# A minibinder on the helices and loops of a DUF5069 protein

The surface covered by this 94-residue minibinder is a helical face of a DUF5069 domain-containing protein from Leptospirillum, together with neighboring loops. It mixes hydrophobic side chains with charged ones.

Target sequence: MAHDRSGGKVGTTEVPGAAPFRPRNGRLRAGGLPWLARMIDKGRAFRSGTLGDYAFPCSMDLDLLRYLGMEPEAFLALLDLCPQEQTLLETLGIESRPSSEKSLWAEVFEVRHARLLNELDKEEQDERIGNTK

Starting binder: KIRFKKEKIKALLKEYKEEVKERYDEELAENFIELFEKIEDNDELMEAFFSMVGQEEEYEDEEDFIEKFIDDFAAYIEENEELDEELEENGLRY

Here is the predicted structure of the unmutated complex.
């Protein structure tokens, strides 16, 4: 027979711990690359079942993964092996890539996806200031 | 091997800009023109850019190379548009 869980906890916590998953901003650089920080956050949330409304992979994930030369599944497996982000960046070989190559790719990426990146920045800004209205 | 003529490349980028404005949006076209203007005097950066877009190593002459670049660039810009449309139709976020 199903048991009713006691509903008991009237919210005394105003901590925003109920806030939905929110990945880092898409322009934030990890290893000198935009989107990588965001893709790491989404990939880990995908593996833990907490991704919510976000997609992995989306088109920007695929663009970055092509640059990294890996499939989405391989990236997810690497995340499982590297719980620390610095270890992941080292394993991806990010520091071994020439700085000029990374900088150019980053600029092309940001130009190609500028409309979406701007929209995501506005969304984050509105959420950060609370848009208290 | 092709020597890039800056004036010819600029003319082709302007022609591409007009096509992009008619099919996609004006801001995208302007952003790519700005990018090309920043790197056009640096042969190494221009070569790296062409390699990122995916271009053939063999071509008949400069015009053939530039035409293949325009085709590759259009394919690059359009890549994954259907995925993004599907994600948005299903209310998914990036």
């Amino acid at each position: 027979m199903a048991h009713d869980r006691s509903g008991g906890k009237v919210g005394t916590t105003e901590v925003p711990g109920a806030a939905p998953f929110r990945p880092r901003n898409g322009r934030l650089r990890a290893g000198g690359l935009p989107w990588l920080a965001r893709m790491i956050d989404k990939g880990r949330a995908f593996r833990s079942g907490t991704l919510g409304d976000y997609a992995f992979p989306c088109s920007m994930d695929l663009d970055l993964l092509r640059y990294l030369g890996m499939e989405p599944e391989a990236f997810l497996a690497l995340l499982d092996l590297c719980p620390q982000e610095q270890t992941l960046l080292e394993t991806l070989g990010i520091e071994s890539r020439p700085s000029s190559e990374k900088s150019l790719w980053a600029e092309v990426f940001e130009v190609r996806h500028a409309r979406l990146l701007n929209e995501l920045d506005k969304e984050e800004q509105d959420e950060r200031i609370g848009n208290t209205k | 091997k092709i020597r890039f003529k800056k004036e010819k490349i600029k003319a082709l980028l302007k022609e591409y800009k007009e096509e992009v404005k008619e099919r996609y949006d004006e801001e995208l076209a302007e952003n790519f023109i700005e990018l090309f203007e920043k790197i056009e005097d640096n042969d190494e950066l221009m070569e790296a850019f062409f390699s990122m877009v995916g271009q053939e190593e063999e071509y008949e002459d400069e015009e053939d190379f530039i035409e293949k670049f325009i085709d590759d660039f259009a394919a690059y810009i359009e890549e994954n548009e259907e995925l993004d449309e599907e994600l948005e139709e299903n209310g998914l976020r990036y």

All structures here are computed, and every effect on binding is a judgment drawn from a predicted interface, not a measurement. Each round mutates the template, meaning the best design so far. Residues belong to the binder unless assigned to the target.

## The tail and the flanking helices

Round 1 introduces L45M/E79K/R93Y. L45 rests on target L104, E79 pairs with target R66, and R93, in the binder's tail, forms a salt bridge with target E123 and a hydrogen bond with target Y54. Were the binder to take on these mutations, the predicted result would be a large loss of binding. Y93 keeps the backbone hydrogen bonds to target D53 and A55 but neither of those side-chain links, K79 finds no steady partner, and M45 only grazes the target. The broken charge pairs may contribute.

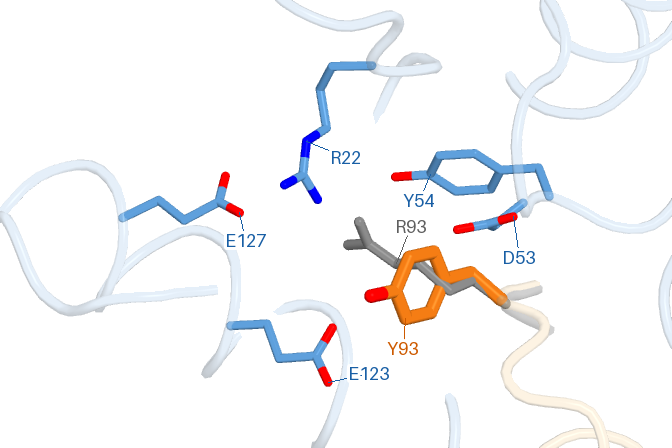
R93Y near target Y54 and E123, with the old side chain gray, the new one orange and target residues blue. Here and below, any dashes link polar atoms that lie close in one sampled model; only those that persist from model to model count as bonds in the text.

Round 2 brings E79D/N80S/G91V. E79 bonds to target R66 and R112, N80 lies against target S59, and G91 brushes target D53. Here the predicted consequence is much weaker binding. No reliable pose emerges, so contacts cannot tell us why.

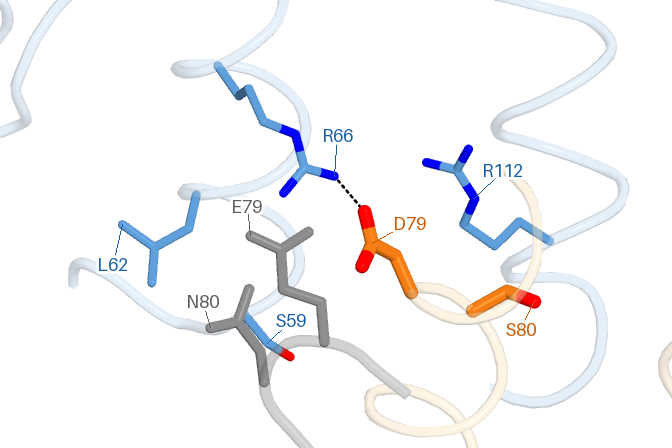
E79D and N80S with target S59, L62, R66 and R112.

Round 3 tries L28F/M52E/I77V. L28 leans on target R112, I77 skims it, and M52 covers target L104 and W105. With these mutations in place, predicted binding falls. V77 settles against R112, but F28 loses steady contact and E52 merely grazes target V108. A carboxylate is probably a poor substitute for methionine on this hydrophobic patch.

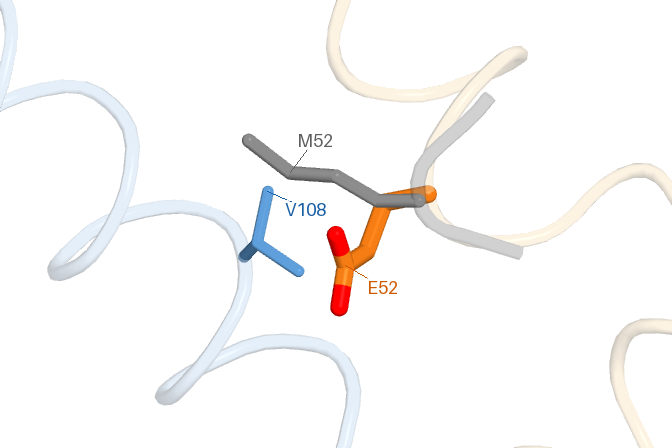
M52E near target V108, with the old binder laid onto the new pose.

Round 4 combines L35F/D84A. L35 sits on target E107 and V108, while D84 hydrogen-bonds to the backbone and side chain of target S59. The binder bearing this pair is predicted to hold far less well than the template. F35 spreads onto target L104 and V111, but A84 loses touch and nearby packing is disturbed. The extra hydrophobic contact perhaps cannot make up for the missing hydrogen bonds.

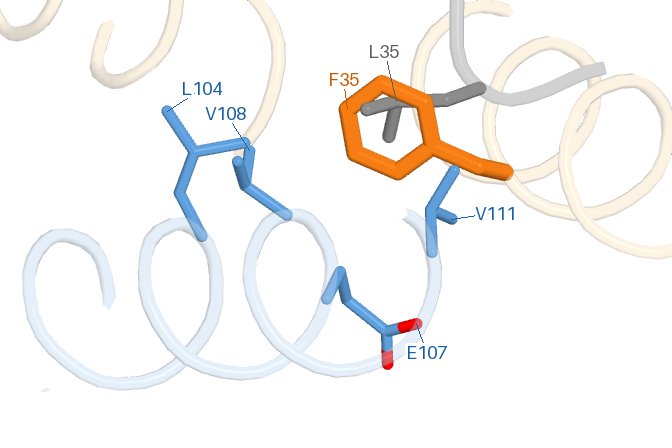
L35F with target L104, E107, V108 and V111.

Round 5 makes L45Q/Y76D/E79Y. L45 contacts target L104, Y76 lies across target V108 and R112, and E79 pairs with target R66. The computed outcome, relative to the template, is a loss. D76 forms salt bridges with R66 and R112, but Y79 disengages, Q45 scarcely makes contact, and F32 and F49 lose their packing. The new charge pairs seem insufficient compensation.

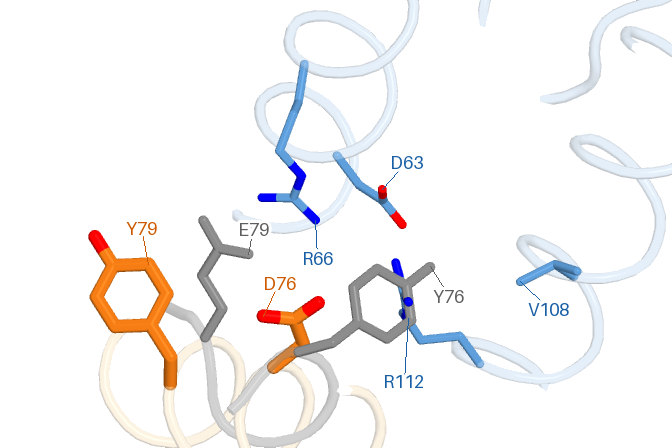
Y76D and E79Y with target D63, R66, V108 and R112.

Round 6 introduces A48D/L92F. A48 only brushes target L104, and L92 rests on target D53 and A55. Were the binder to adopt both, binding would be expected to improve. D48 remains peripheral and F92 lies on A55, so the contacts offer no clear explanation. This design becomes the template.

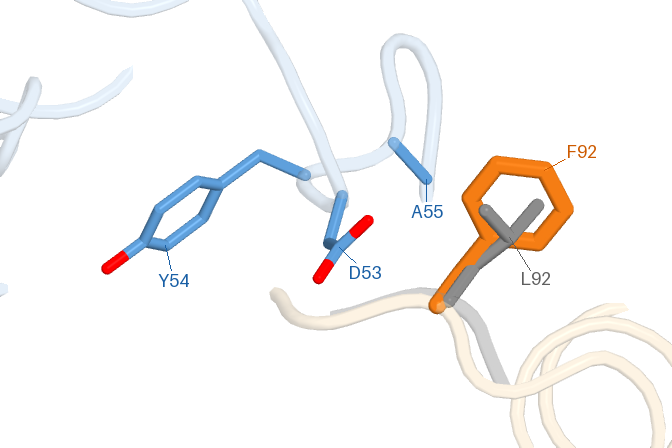
L92F with target D53, Y54 and A55.

## Around target S59, R112 and L104

Round 7 tests S51N/N80Y. S51 has no steady partner, and N80 touches target S59. For this pair, predicted binding holds about level. N51 stays clear of the target, while Y80 extends to target L62, D63 and R112. D84 loses its bond to the S59 backbone, which may offset the added packing. The template is unchanged.

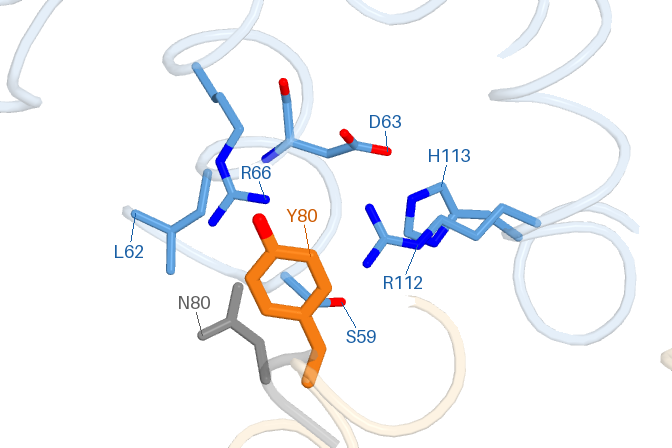
N80Y with target S59, L62, D63, R66, R112 and H113.

Round 8 combines I77F/N80Y, replacing a light touch on target R112 and the contact with target S59. With both rings in place, modelled binding stays roughly level. F77 covers target V111 and R112, and Y80 reaches as far as target H113, but L28 and F32 give up contacts on the same helix. Packing appears to be redistributed, and the template stands.

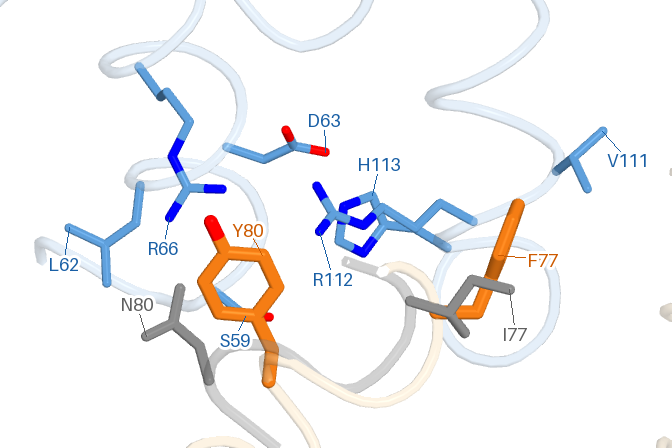
N80Y and I77F with target S59, V111, R112, H113 and their neighbors.

Round 9 brings M52E/Q55N. M52 lies on target L104 and W105, whereas Q55 has no regular contact. The binder bearing these mutations is predicted to bind much more weakly than the template. Neither new residue engages, the pose shifts, and L28 and F32 come off target V111. As in round 3, a charge in place of methionine is the likelier culprit, though it is not tested alone.

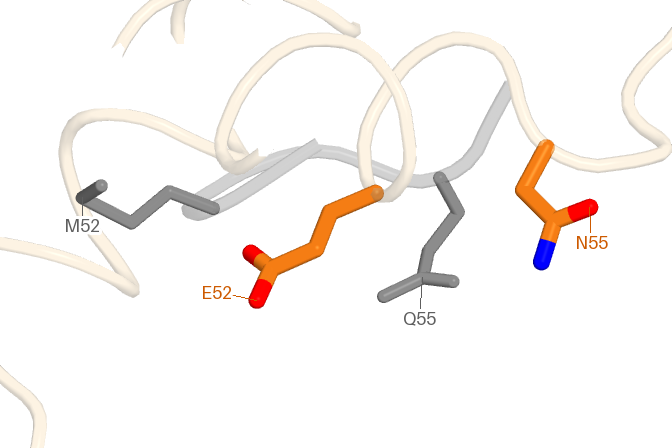
M52E and Q55N, with the old binder laid onto the new pose and no target residue near enough to draw.

Round 10 makes N31D/Y76E/Y94F. N31 touches target V111, Y76 covers target V108 and R112, and the terminal Y94 nestles among target C58, M60, L116 and L120. Against the template, the computed outcome is a heavy loss. E76 pairs with target R66 and R112 but approaches the like-charged target D63. F94 loses L120, and D31 hardly reaches V111. Thinner packing may be responsible, but the individual effects cannot be separated.

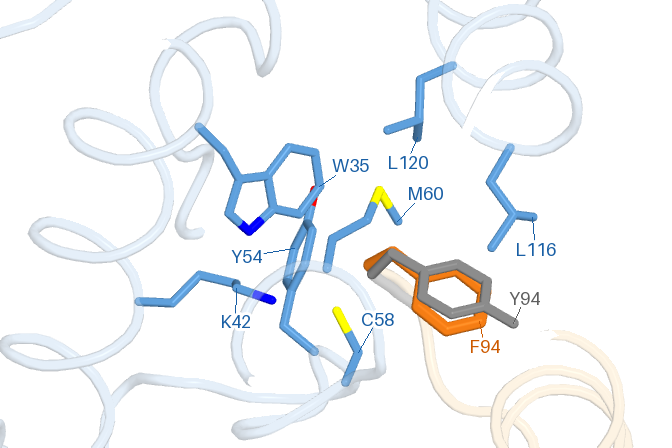
Y94F with target W35, C58, M60, L116, L120 and their neighbors.

Round 11 tries L45F/E79D/D84V. L45 now just grazes target L104, E79 pairs with target R66, and D84 hydrogen-bonds to target S59. Were the binder to take on all three, predicted binding would drop sharply. The model finds no dependable pose. Valine, like alanine in round 4, cannot supply aspartate's side-chain hydrogen bonds, although E79D also appeared in the unresolved complex of round 2.

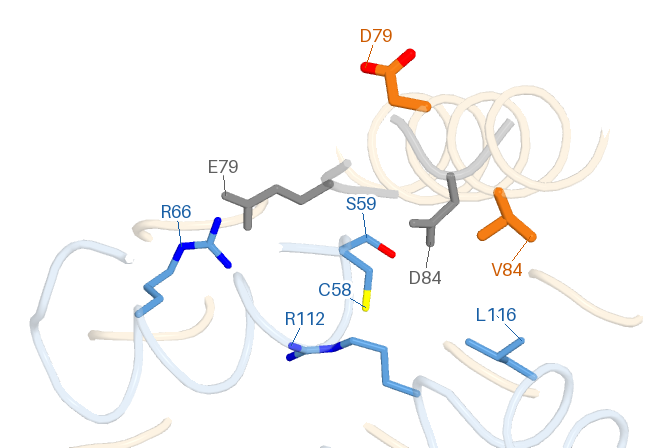
D84V and E79D with target C58, S59, R66, R112 and L116.

Round 12 introduces D48G/Y76H/N80K. D48 skims target L104, Y76 lies on target V108 and R112, and N80 meets target S59. The predicted consequence of this trio is stronger binding. H76 packs against and hydrogen-bonds to target R66 and R112, and K80 keeps S59 while bonding to target H113. The pose shifts: E27 pairs with target R115, and E34 and L35 replace L28 and F32 on target V111. Side chains that both pack and hydrogen-bond plausibly suit this polar region, though credit belongs to the set. All three mutations enter the template.

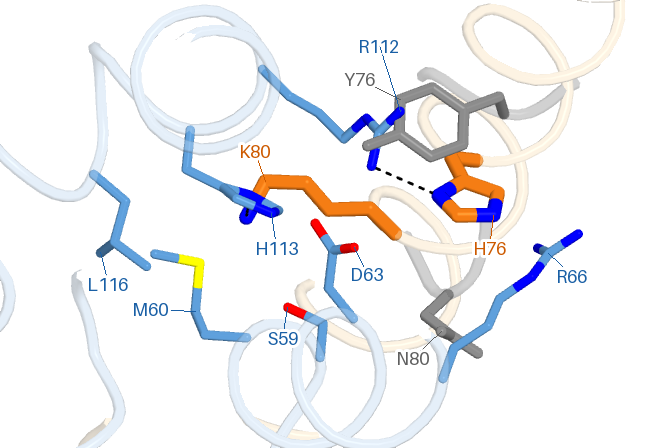
Y76H and N80K with target S59, R66, R112, H113 and their neighbors.

## From target E107 to the D53–C58 loop

Round 13 combines K38R/L45F. K38 forms a salt bridge with target E107, and L45 now sits on target S103 and E107. With the larger residues in place, predicted binding falls. R38 preserves the bridge and F45 adds target L104, while E34 leaves target V111. These small differences do not readily explain the decline.

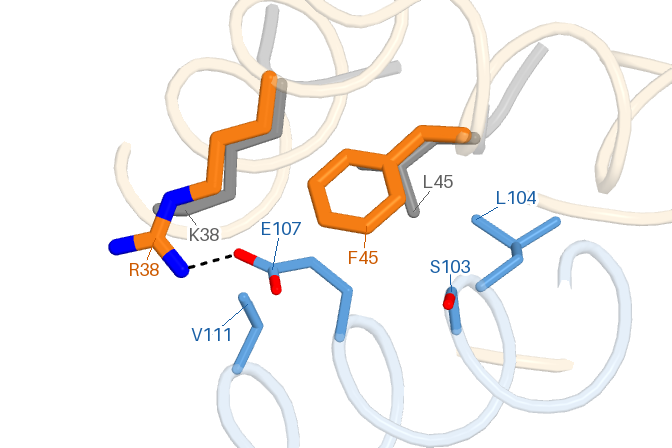
L45F and K38R with target S103, L104, E107 and V111.

Round 14 brings G48A/H76E/R93K. G48 lies lightly against target S100, E101 and L104, H76 bonds to target R66 and R112, and R93 links to target Y54, E123 and E127. The resulting binder is expected to hold far less well than the template. E76 pairs with both arginines, but K93 loses the Y54 hydrogen bond and the glutamate bridges. A48 packs more closely, while E44 loses hydrogen bonds to target S99 and S103. Either set of lost bonds could contribute.

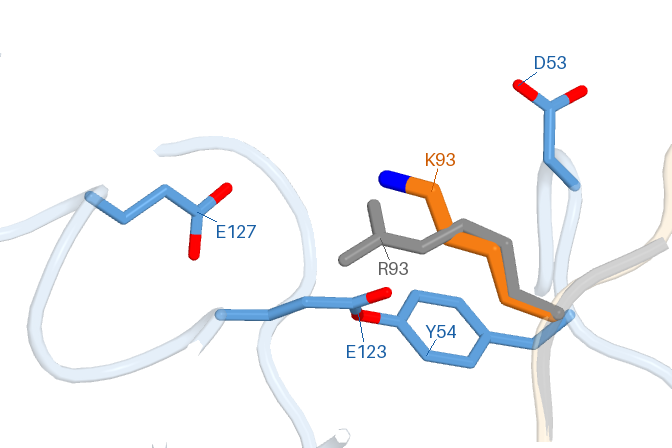
R93K with target D53, Y54, E123 and E127.

Round 15 tests E47W/F49I/L87F. E47 contacts target S100, F49 target L104, and L87 target A55 and C58. The modelled outcome, compared with the template, is a large loss. W47 scarcely touches S100, I49 retains L104, and F87 adds target P57. The contacts leave so large a drop unexplained.

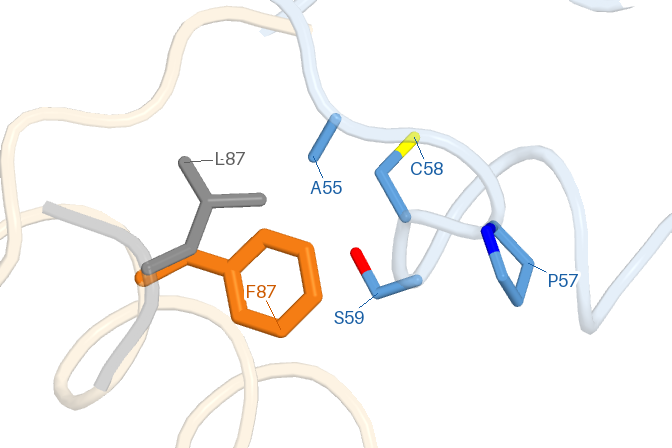
L87F with target A55, P57, C58 and S59.

Round 16 makes F69Y/R93K. F69 rests on target V108, and R93 reaches target Y54, E123 and E127. Were the binder to carry this pair, predicted binding would be far weaker. Y69 barely reaches V108, M52 leaves target L104, and K93 again lacks arginine's polar side-chain links. A hydroxyl may be unwelcome on the hydrophobic patch, adding to any cost in the tail.

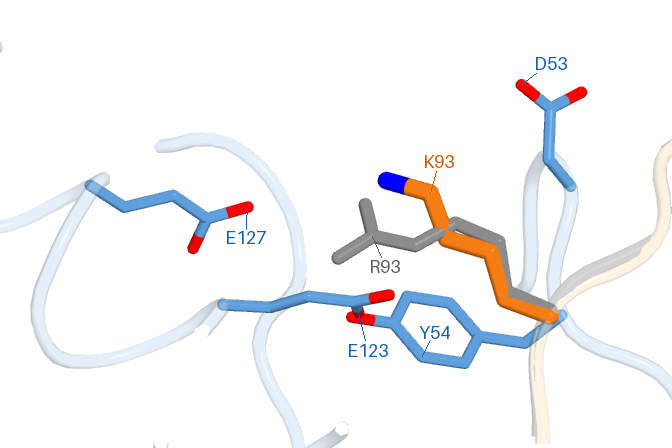
R93K beside target D53, Y54, E123 and E127.

Round 17 tries F49L/H76E/I77F. F49 touches target L104, H76 bonds to target R66 and R112, and I77 leans on R112. Here binding is predicted to hold roughly steady. L49 keeps L104, F77 only brushes R112, and E81 gains a bridge to target R115. E76 pairs with both arginines despite nearby target D63, so glutamate can evidently be accommodated in this setting. The template is retained.

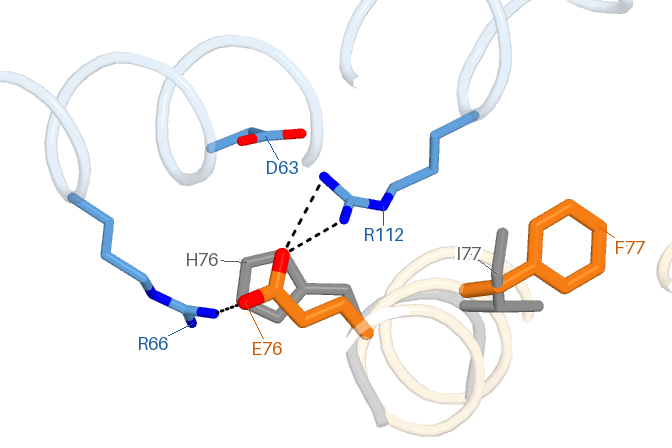
H76E and I77F with target D63, R66 and R112.

Round 18 introduces G48A/G54A/R93K. G48 skims the target near L104, G54 has no steady partner, and R93 bonds to target Y54, E123 and E127. With these mutations in place, computed binding falls steeply. A48 meets L104, A54 stays out of contact, and E44 loses its bond to target S99. K93 again gives up those polar links. The resemblance to round 14 suggests a cost from G48A, R93K or both.

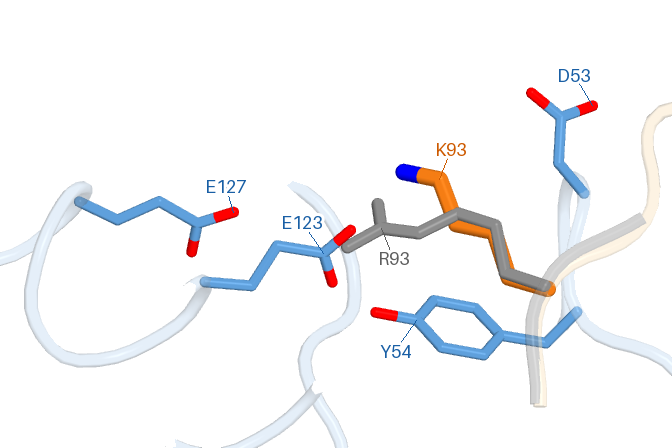
R93K shown against target D53, Y54, E123 and E127.

Round 19 combines F92G/R93K. F92 covers target D53 and A55, next to R93 and its links to target Y54, E123 and E127. The binder bearing both is predicted to bind about as well as the template, which is kept. G92 hardly touches D53, K93 retains its backbone bonds and packing without the salt bridges, and L87 leaves target A55 and C58. The contacts do not explain this tolerance, but it cautions against blaming R93K alone for earlier losses.

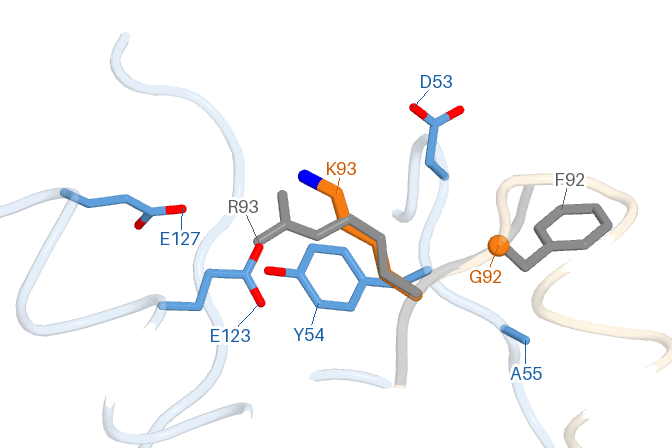
R93K and F92G with target D53, Y54, A55, E123 and E127.

## What the target asks of a binder

The best design is that of round 12. It differs from the start by A48G/Y76H/N80K/L92F, has a confidently modelled interface, and is predicted to bind far better.

Final binder: KIRFKKEKIKALLKEYKEEVKERYDEELAENFIELFEKIEDNDELMEGFFSMVGQEEEYEDEEDFIEKFIDDFAAHIEEKEELDEELEENGFRY

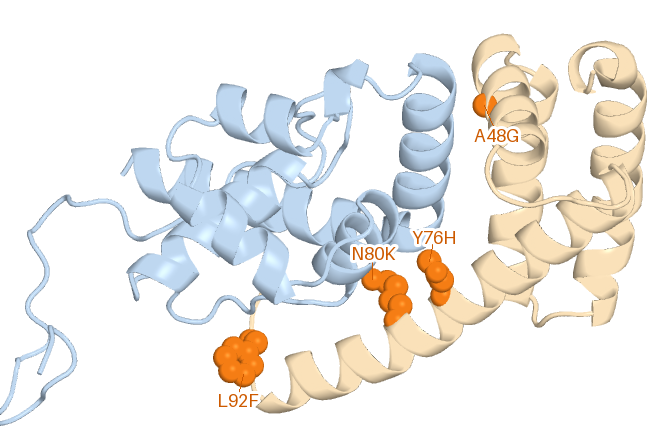
The whole final complex, target pale blue and binder pale orange, with side chains that differ from the start as orange spheres.

Because mutations came in groups, preferences at single positions remain inferences. On the target's L104–V108–V111 patch, the predictions favor hydrophobic side chains at binder positions 35, 39, 49, 52, 69 and 73, bordered by K38 and E27 pairing with target E107 and R115. Around target S59, R66, R112 and H113, they favor polar side chains that can hydrogen-bond: H76, K80 and D84. In the tail, they favor F92, R93 and Y94, which together supply packing, backbone hydrogen bonds and salt bridges. Arginine is the safer choice at 93, although lysine is tolerated alongside G92.

The predictions argue against a charge at 52, a nonpolar residue at 84 and, more tentatively, aspartate at 79 or alanine in place of G48. They also give little reward for bulk alone: aromatic rings at 35, 45, 77, 80 and 87 can widen contact, yet none of the designs carrying them is predicted to improve on its template.